The target is a NUDIX hydrolase from Rhodobacterales.

Target sequence: MQKRLPKTASCAEAEPKRQRQVAAVCYRNTRAGKKVLLVTSRDTGRWIVPKGWPIDGLDDPDAALQEAWEEAGVKSADVQTDPVGHFDYDKRLADGDVTPVQAQVYMAEVEGLADTYPEDHQRDREWFSQEEAAARVDEPELKAILRKL

Starting binder sequence: QEEAERLLRELLEEAAREAKDDEDARELLQAYVESEVREAVLRVFREHDPREVLRVLLSSYEYFKSRKDPNAPKIAFSDFVSYYERKARRDD

Modelled complex:
């Protein structure tokens, strides 16, 4: 009895290299458990965590914190220096192309929010329980991170 | 170019009068004059709504002031320019 070998060599070798981003899981502790701060994306309005490209002159935890400031108004937080995980997604660029991305995720315990911040006119923000946050985001690996906080 | 610079000066002076605090506007104007990013700042004011751009600049300045950074006016302009340069390349 012979097994048929799958036709996988060229498909397996075609896995695209993912470009690196940074992301912040911004949270606070409450009597009801941890709450997670999510924001809406500017183009589709889906719920996401603050994220973006690496920033020249900042290490990744500080870049993630900068994105949390710009996108969610996090003016002070205790950000962890090691990532807690990552998630993959496909990002649509301004020219319509799609590029594969892997975002490194940093935990940030929020100490203060501002009411006025760079993207407050462009995005909604809201606190969710861990399970509610996991239900709202799209990426499977991010859902897993949010459930394990 | 000259017009955008006059607009920036007028908007900062207006914001200072409404807040009744001239010191912030003076520090920001002085930091602008001394900055190495003047051309980039003017480009941002030309390419976007100048009142919204001013609001973002003031938000950055307040952010660095609240962190007690002694160079808050200079860093606000560098951060502000970095924000718009990164924003032009994103579609989030």
């Amino acid at each position: 009895m012979q097994k048929r070998l799958p036709k996988t060599a060229s498909c397996a070798e075609a896995e695209p290299k993912r470009q690196r981003q940074v992301a912040a899981v911004c949270y606070r502790n409450t009597r009801a458990g941890k709450k997670v701060l999510l924001v809406t994306s500017r183009d589709t309005g889906r719920w996401i965590v603050p994220k973006g490209w690496p920033i020249d002159g900042l290490d990744d935890p500080d870049a993630a914190l900068q994105e949390a400031w710009e996108e969610a108004g996090v003016k002070s937080a205790d950000v962890q220096t090691d990532p807690v995980g990552h998630f993959d997604y496909d990002k649509r660029l301004a020219d319509g192309d799609v590029t594969p991305v892997q975002a490194q995720v940093y935990m940030a315990e929020v100490e203060g929010l501002a009411d006025t911040y760079p993207e407050d006119h462009q995005r909604d923000r809201e606190w969710f329980s861990q399970e509610e946050a996991a239900a709202r985001v799209d990426e499977p690996e991010l859902k897993a991170i949010l459930r394990k906080l | 170019q000259e017009e955008a610079e006059r607009l920036l000066r007028e908007l900062l002076e207006e914001a200072a009068r409404e807040a009744k605090d001239d010191e912030d506007a003076r520090e920001l104007l002085q930091a602008y004059v001394e900055s190495e990013v003047r051309e980039a700042v003017l480009r941002v004011f030309r390419e976007h709504d100048p009142r919204e751009v001013l609001r973002v600049l003031l938000s950055s300045y307040e952010y660095f002031k609240s962190r007690k950074d002694p160079n808050a006016p200079k860093i606000a302009f560098s951060d502000f320019v970095s924000y718009y340069e990164r924003k032009a390349r994103r579609d989030d």

All structures and changes in binding described here come from prediction, and none has been measured.

The first candidate, E52W/R86Y, is expected to be a much weaker binder than the starting design. In that design, binder E52 hydrogen-bonds to target H121, while binder R86 lies against target I55 and forms salt bridges with E67 and E70. The candidate cannot be placed on the target with confidence. Both mutations exchange a charged side chain for an aromatic ring, and their effects cannot be separated here.

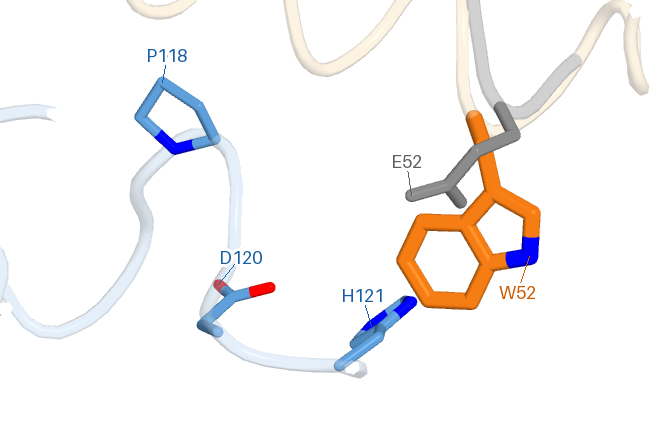
E52W, overlaid on the earlier pose, is shown near target P118, D120 and H121, with the old side chain gray, the new one orange and target residues blue. Only one of the repeated predictions is pictured each time, with dashes for its possible hydrogen bonds; the text counts only contacts that most of the models share.

V56R/D91R is predicted to impair binding. V56, in binder helix 4, rests against target P118, and D91, in the binder's C-terminal tail, only grazes target R42, L93 and A94. No reliable pose emerges for the candidate. A long, charged arginine may fit poorly where valine meets proline, and the second arginine could be repelled by target R42.

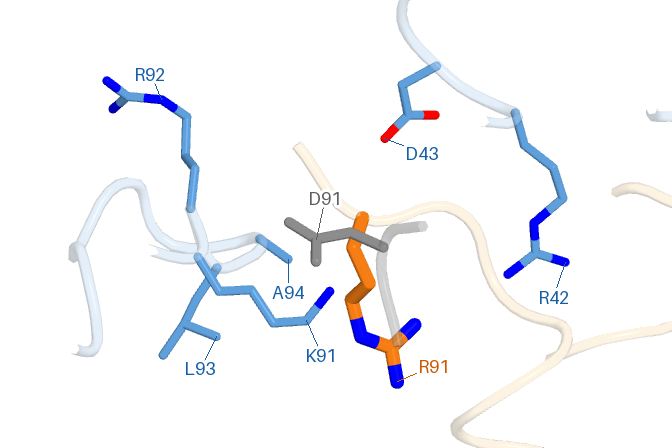
D91R is shown with target R42, D43 and K91 to A94.

R86K/D91L is expected to give a far weaker binder, again with no dependable pose. Lysine keeps the positive charge at binder position 86, but it is shorter than arginine and lacks the broad guanidinium group that can engage target E67 and E70 together. Charge alone may therefore be insufficient, although D91L could also contribute.

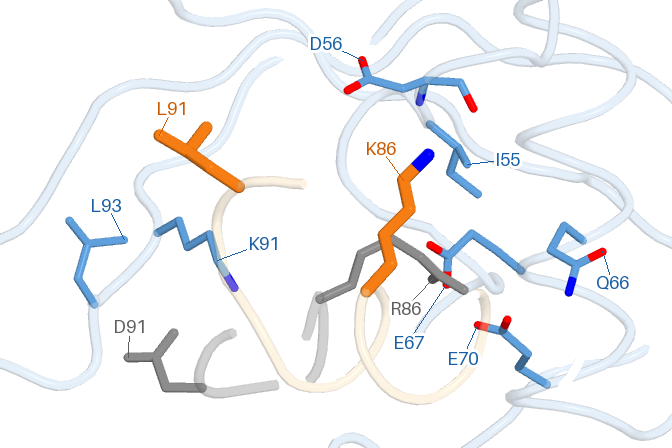
R86K/D91L, overlaid on the earlier pose, is shown with target I55, E67, E70, K91 and L93.

R90K leaves predicted binding about the same. In the binder's tail, R90 forms salt bridges with target E67, E71 and E119, but also sits near the like charges of R42 and R123. The lysine only brushes target L93 and A94, and binder D92 comes close to the similarly charged target D43. Either the lost attractions and repulsions cancel, or these tail contacts count for little. The starting design remains the running best.

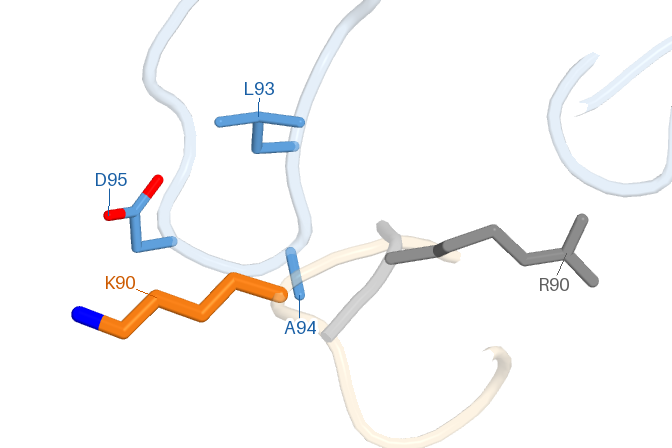
R90K is shown with target L93, A94 and D95, with the old binder overlaid on the new pose.

For S59Y/R86F, the prediction is a large impairment of binding. S59, in binder helix 4, lies against target Y117, where a tyrosine might be hard to accommodate. Phenylalanine at binder position 86 cannot form the salt bridges to target E67 and E70. The pose is too uncertain to show what either ring does.

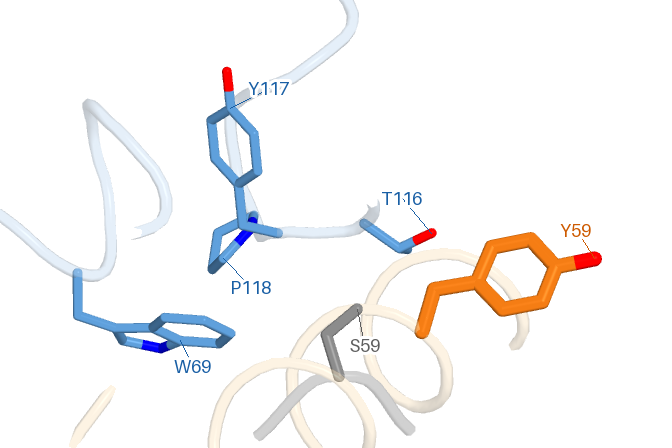
S59Y, overlaid on the earlier pose, is shown with target W69, T116, Y117 and P118.

The single mutation D79L is predicted to improve binding greatly. D79, in binder helix 5, hydrogen-bonds to target Q66 but holds its negative charge close to target E70. Leucine makes only light contact with target I55 and Q66, so the benefit probably comes more from removing the repulsion than from new packing. Elsewhere, binder R89 gains contact with target W53, and binder E52 loses its hydrogen bond to target H121. D79L is carried forward in the new running best.

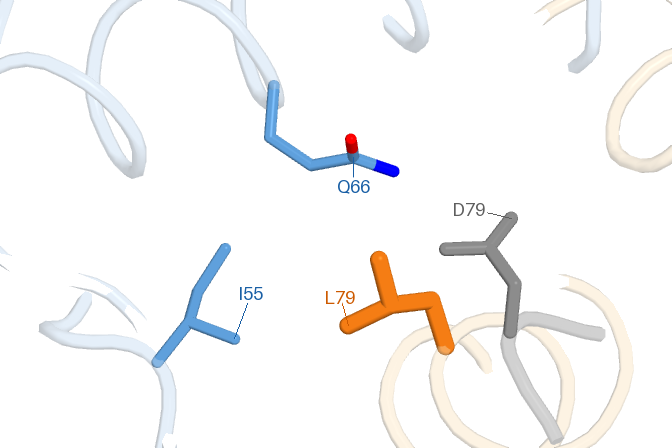
D79L is shown with target I55 and Q66.

Adding V56A/S60D is expected to make a much weaker binder, and the candidate has no trustworthy pose. Alanine removes much of the surface that binder V56 offers target P118. Aspartate introduces a charge where binder S60 lightly touches the indole ring of target W69. Either change could destabilize the seating of helix 4.

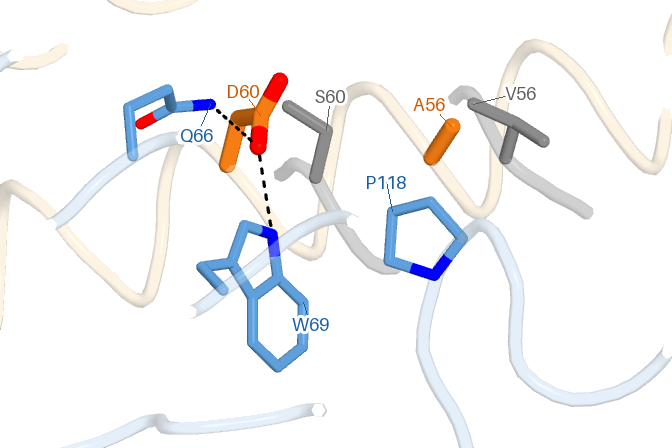
V56A/S60D is shown with target Q66, W69 and P118.

R86Y alone is predicted to impair binding severely, and its placement on the target is uncertain. This candidate isolates binder position 86, where arginine combines contact with target I55 and salt bridges to E67 and E70. Tyrosine offers a packing surface but no positive charge for the two glutamates. The result suggests that losing R86 could account for much of the decline in the earlier pairs that replaced it.

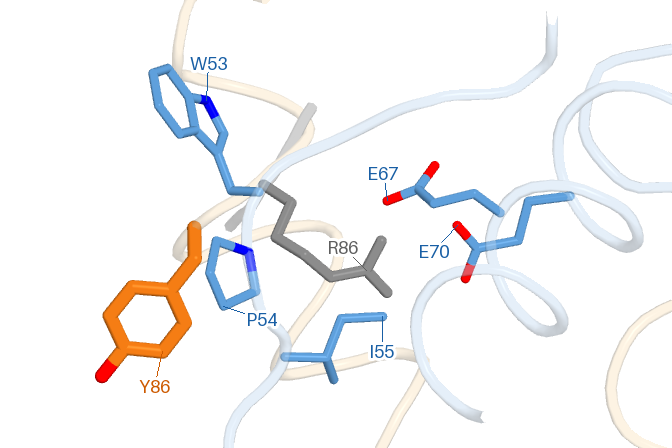
R86Y, overlaid on the earlier pose, is shown with target W53, P54, I55, E67 and E70.

R86Y/R90Q is expected to be a far weaker binder than the running best. The salt bridges from both arginines to the target's glutamates disappear. Binder Y86 instead meets target L5, and binder Q90 hydrogen-bonds to target R42 and W53. Binder V81 and S82 also pick up contacts with target M1, Q2 and R4. These contacts with the target's N-terminus suggest a rearranged complex that does not compensate for the loss.

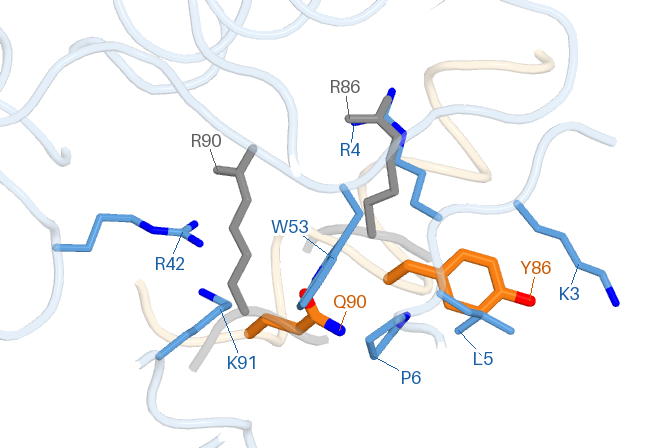
R86Y/R90Q is shown with target K3 to P6, R42, W53 and K91.

With S59M/K87Y, predicted binding is essentially unchanged. Binder S59, which touches target W69 in the running best, gives way to a methionine that reaches T116, Y117 and P118. Binder K87, close to the like charge of target R42, becomes a tyrosine hydrogen-bonded to target Q122. Binder R90 gains a salt bridge to target E70, but binder V56 loses contact with P118. Gains and losses may balance, and neither mutation is kept.

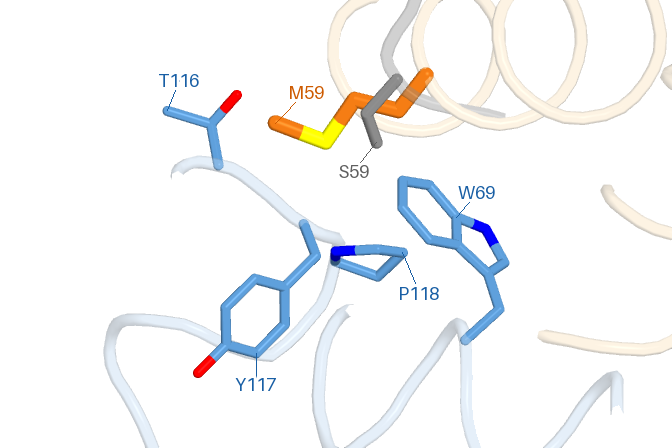
S59M is shown with target W69, T116, Y117 and P118.

Y63R/F64I is expected to be a stronger binder. Y63, in binder helix 4, lies against target W69 and K75. Arginine preserves both contacts and adds a hydrogen bond to target Q66, consistent with a long side chain that can pack along an indole while donating hydrogen bonds at its tip. Binder F64 grazes Q66, whereas I64 has no persistent target contact. Binder S59 also gains contact with target T116, and binder D91 loses a salt bridge to target K91. Neither mutation is tested alone, and both join D79L in the running best.

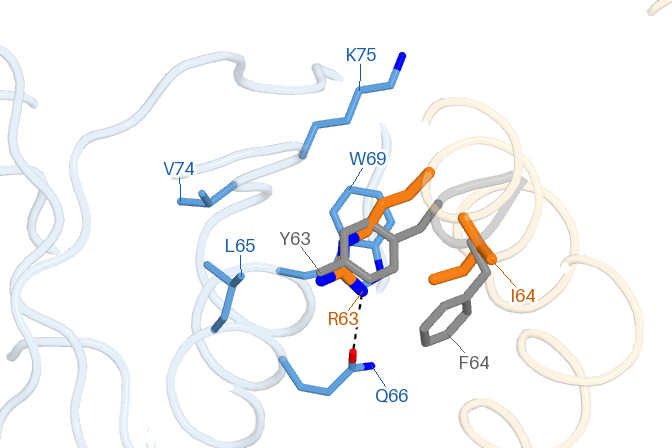
Y63R/F64I is shown with target L65, Q66, W69, V74 and K75.

S60K is predicted to impair binding sharply. Binder S60 makes slight contact with target W69 and P118, and with lysine there the binder has no well-defined pose. Together with the earlier pair containing S60D, this suggests that the site tolerates neither extra bulk nor charge well, even though the serine itself touches little.

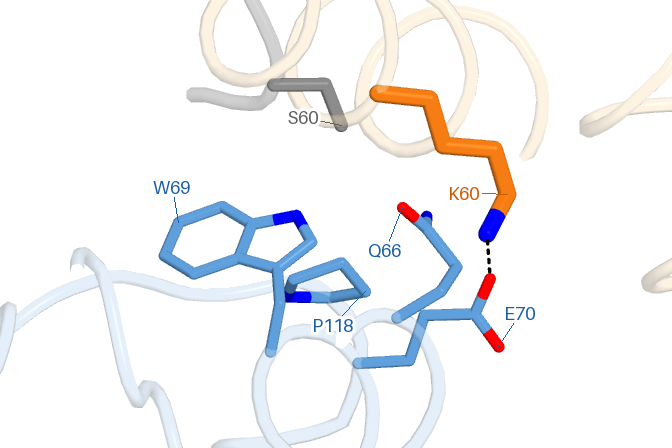
S60K is shown with target Q66, W69, E70 and P118.

R90D/D91Q makes no appreciable difference to predicted binding. Binder R90 sits near the like charge of target R42, whereas D90 hydrogen-bonds to target W53 and forms a salt bridge with target K91. Binder position 91 shifts from target L93 to R92, and binder R89 gains a backbone hydrogen bond with target A94. That a charge reversal and new contacts matter so little suggests a loosely held tail. The running best is retained.

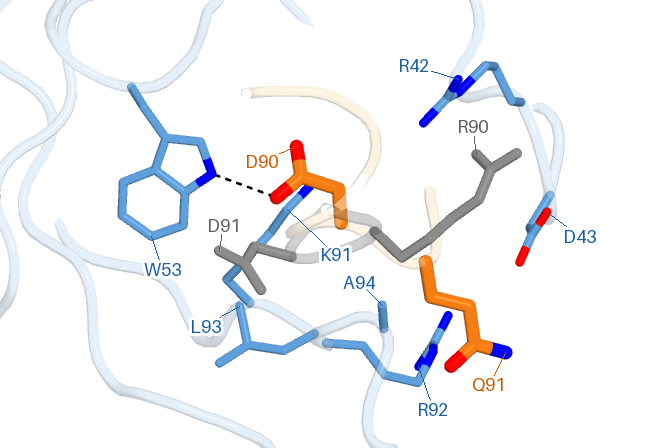
R90D/D91Q is shown with target R42, D43, W53 and K91 to A94.

L8F/S59A is predicted to improve binding. Position 8, in binder helix 1, has no lasting contact with the target as either leucine or phenylalanine. Binder A59 touches target W69 and T116 just as serine does, and binder R55 loses contact with target H121. The contacts do not explain the gain. Alanine may stabilize helix 4, or phenylalanine may alter the binder's own packing. Both mutations enter the running best.

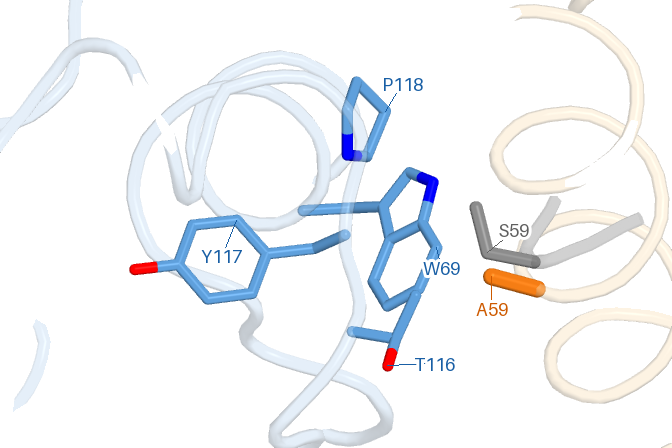
S59A is shown with target W69, T116, Y117 and P118.

R63Q/R90H is expected to bind about as well as the running best. Binder Q63 keeps the contacts with target W69 and K75, but hydrogen-bonds to the K75 backbone in place of Q66. Binder R90 only skims target A94, and histidine is similarly peripheral near target R42, K91 and A94. A positive charge thus appears unnecessary at position 63. Neither mutation is carried forward.

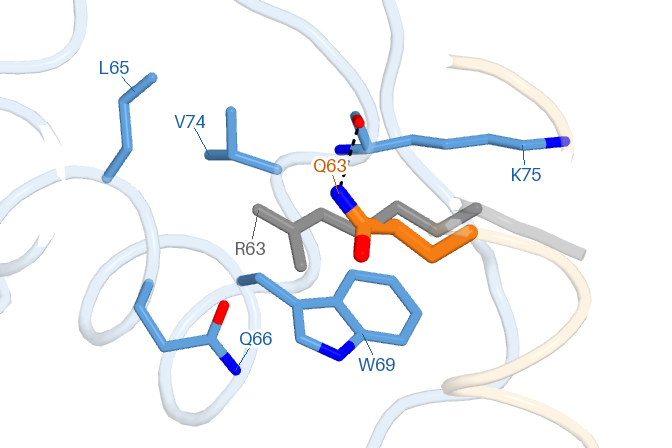
R63Q is shown with target L65, Q66, W69, V74 and K75.

The best design overall carries L8F/S59A/Y63R/F64I/D79L. It is expected to be a much stronger binder than the starting design, and its interface is modelled with confidence.

Final binder sequence: QEEAERLFRELLEEAAREAKDDEDARELLQAYVESEVREAVLRVFREHDPREVLRVLLASYERIKSRKDPNAPKIAFSLFVSYYERKARRDD

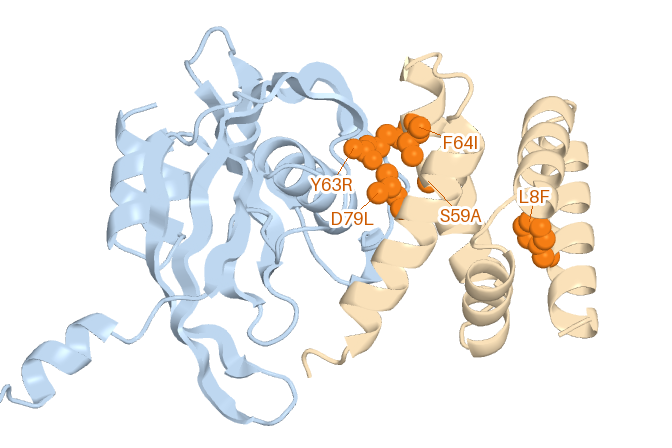
The final complex is shown with the target pale blue, the binder pale orange and the side chains that differ from the start as orange spheres.

The predictions favor a binder that meets this target with helices 4 and 5. On helix 5, they favor arginine at position 86, facing target E67 and E70, and an uncharged leucine at 79, against target Q66. Binder Y83, never varied, contacts target E70 and P118 and hydrogen-bonds to E119. Binder K87 also pairs with E119, although it seems replaceable.

On helix 4, the favored residues are valine at 56 against target P118, alanine at 59 against W69 and T116, and serine at 60, which hydrogen-bonds to W69 in the final model. Position 63 suits a long polar side chain, arginine or glutamine, along target W69 and K75. Binder R55, also never varied, forms a salt bridge with target D120. The predictions argue against replacing binder R86, placing an acid at 79 beside target E70, or putting a charged side chain at 60 and possibly at 56. Mutations in the binder's tail at 90 and 91 offer no predicted gain.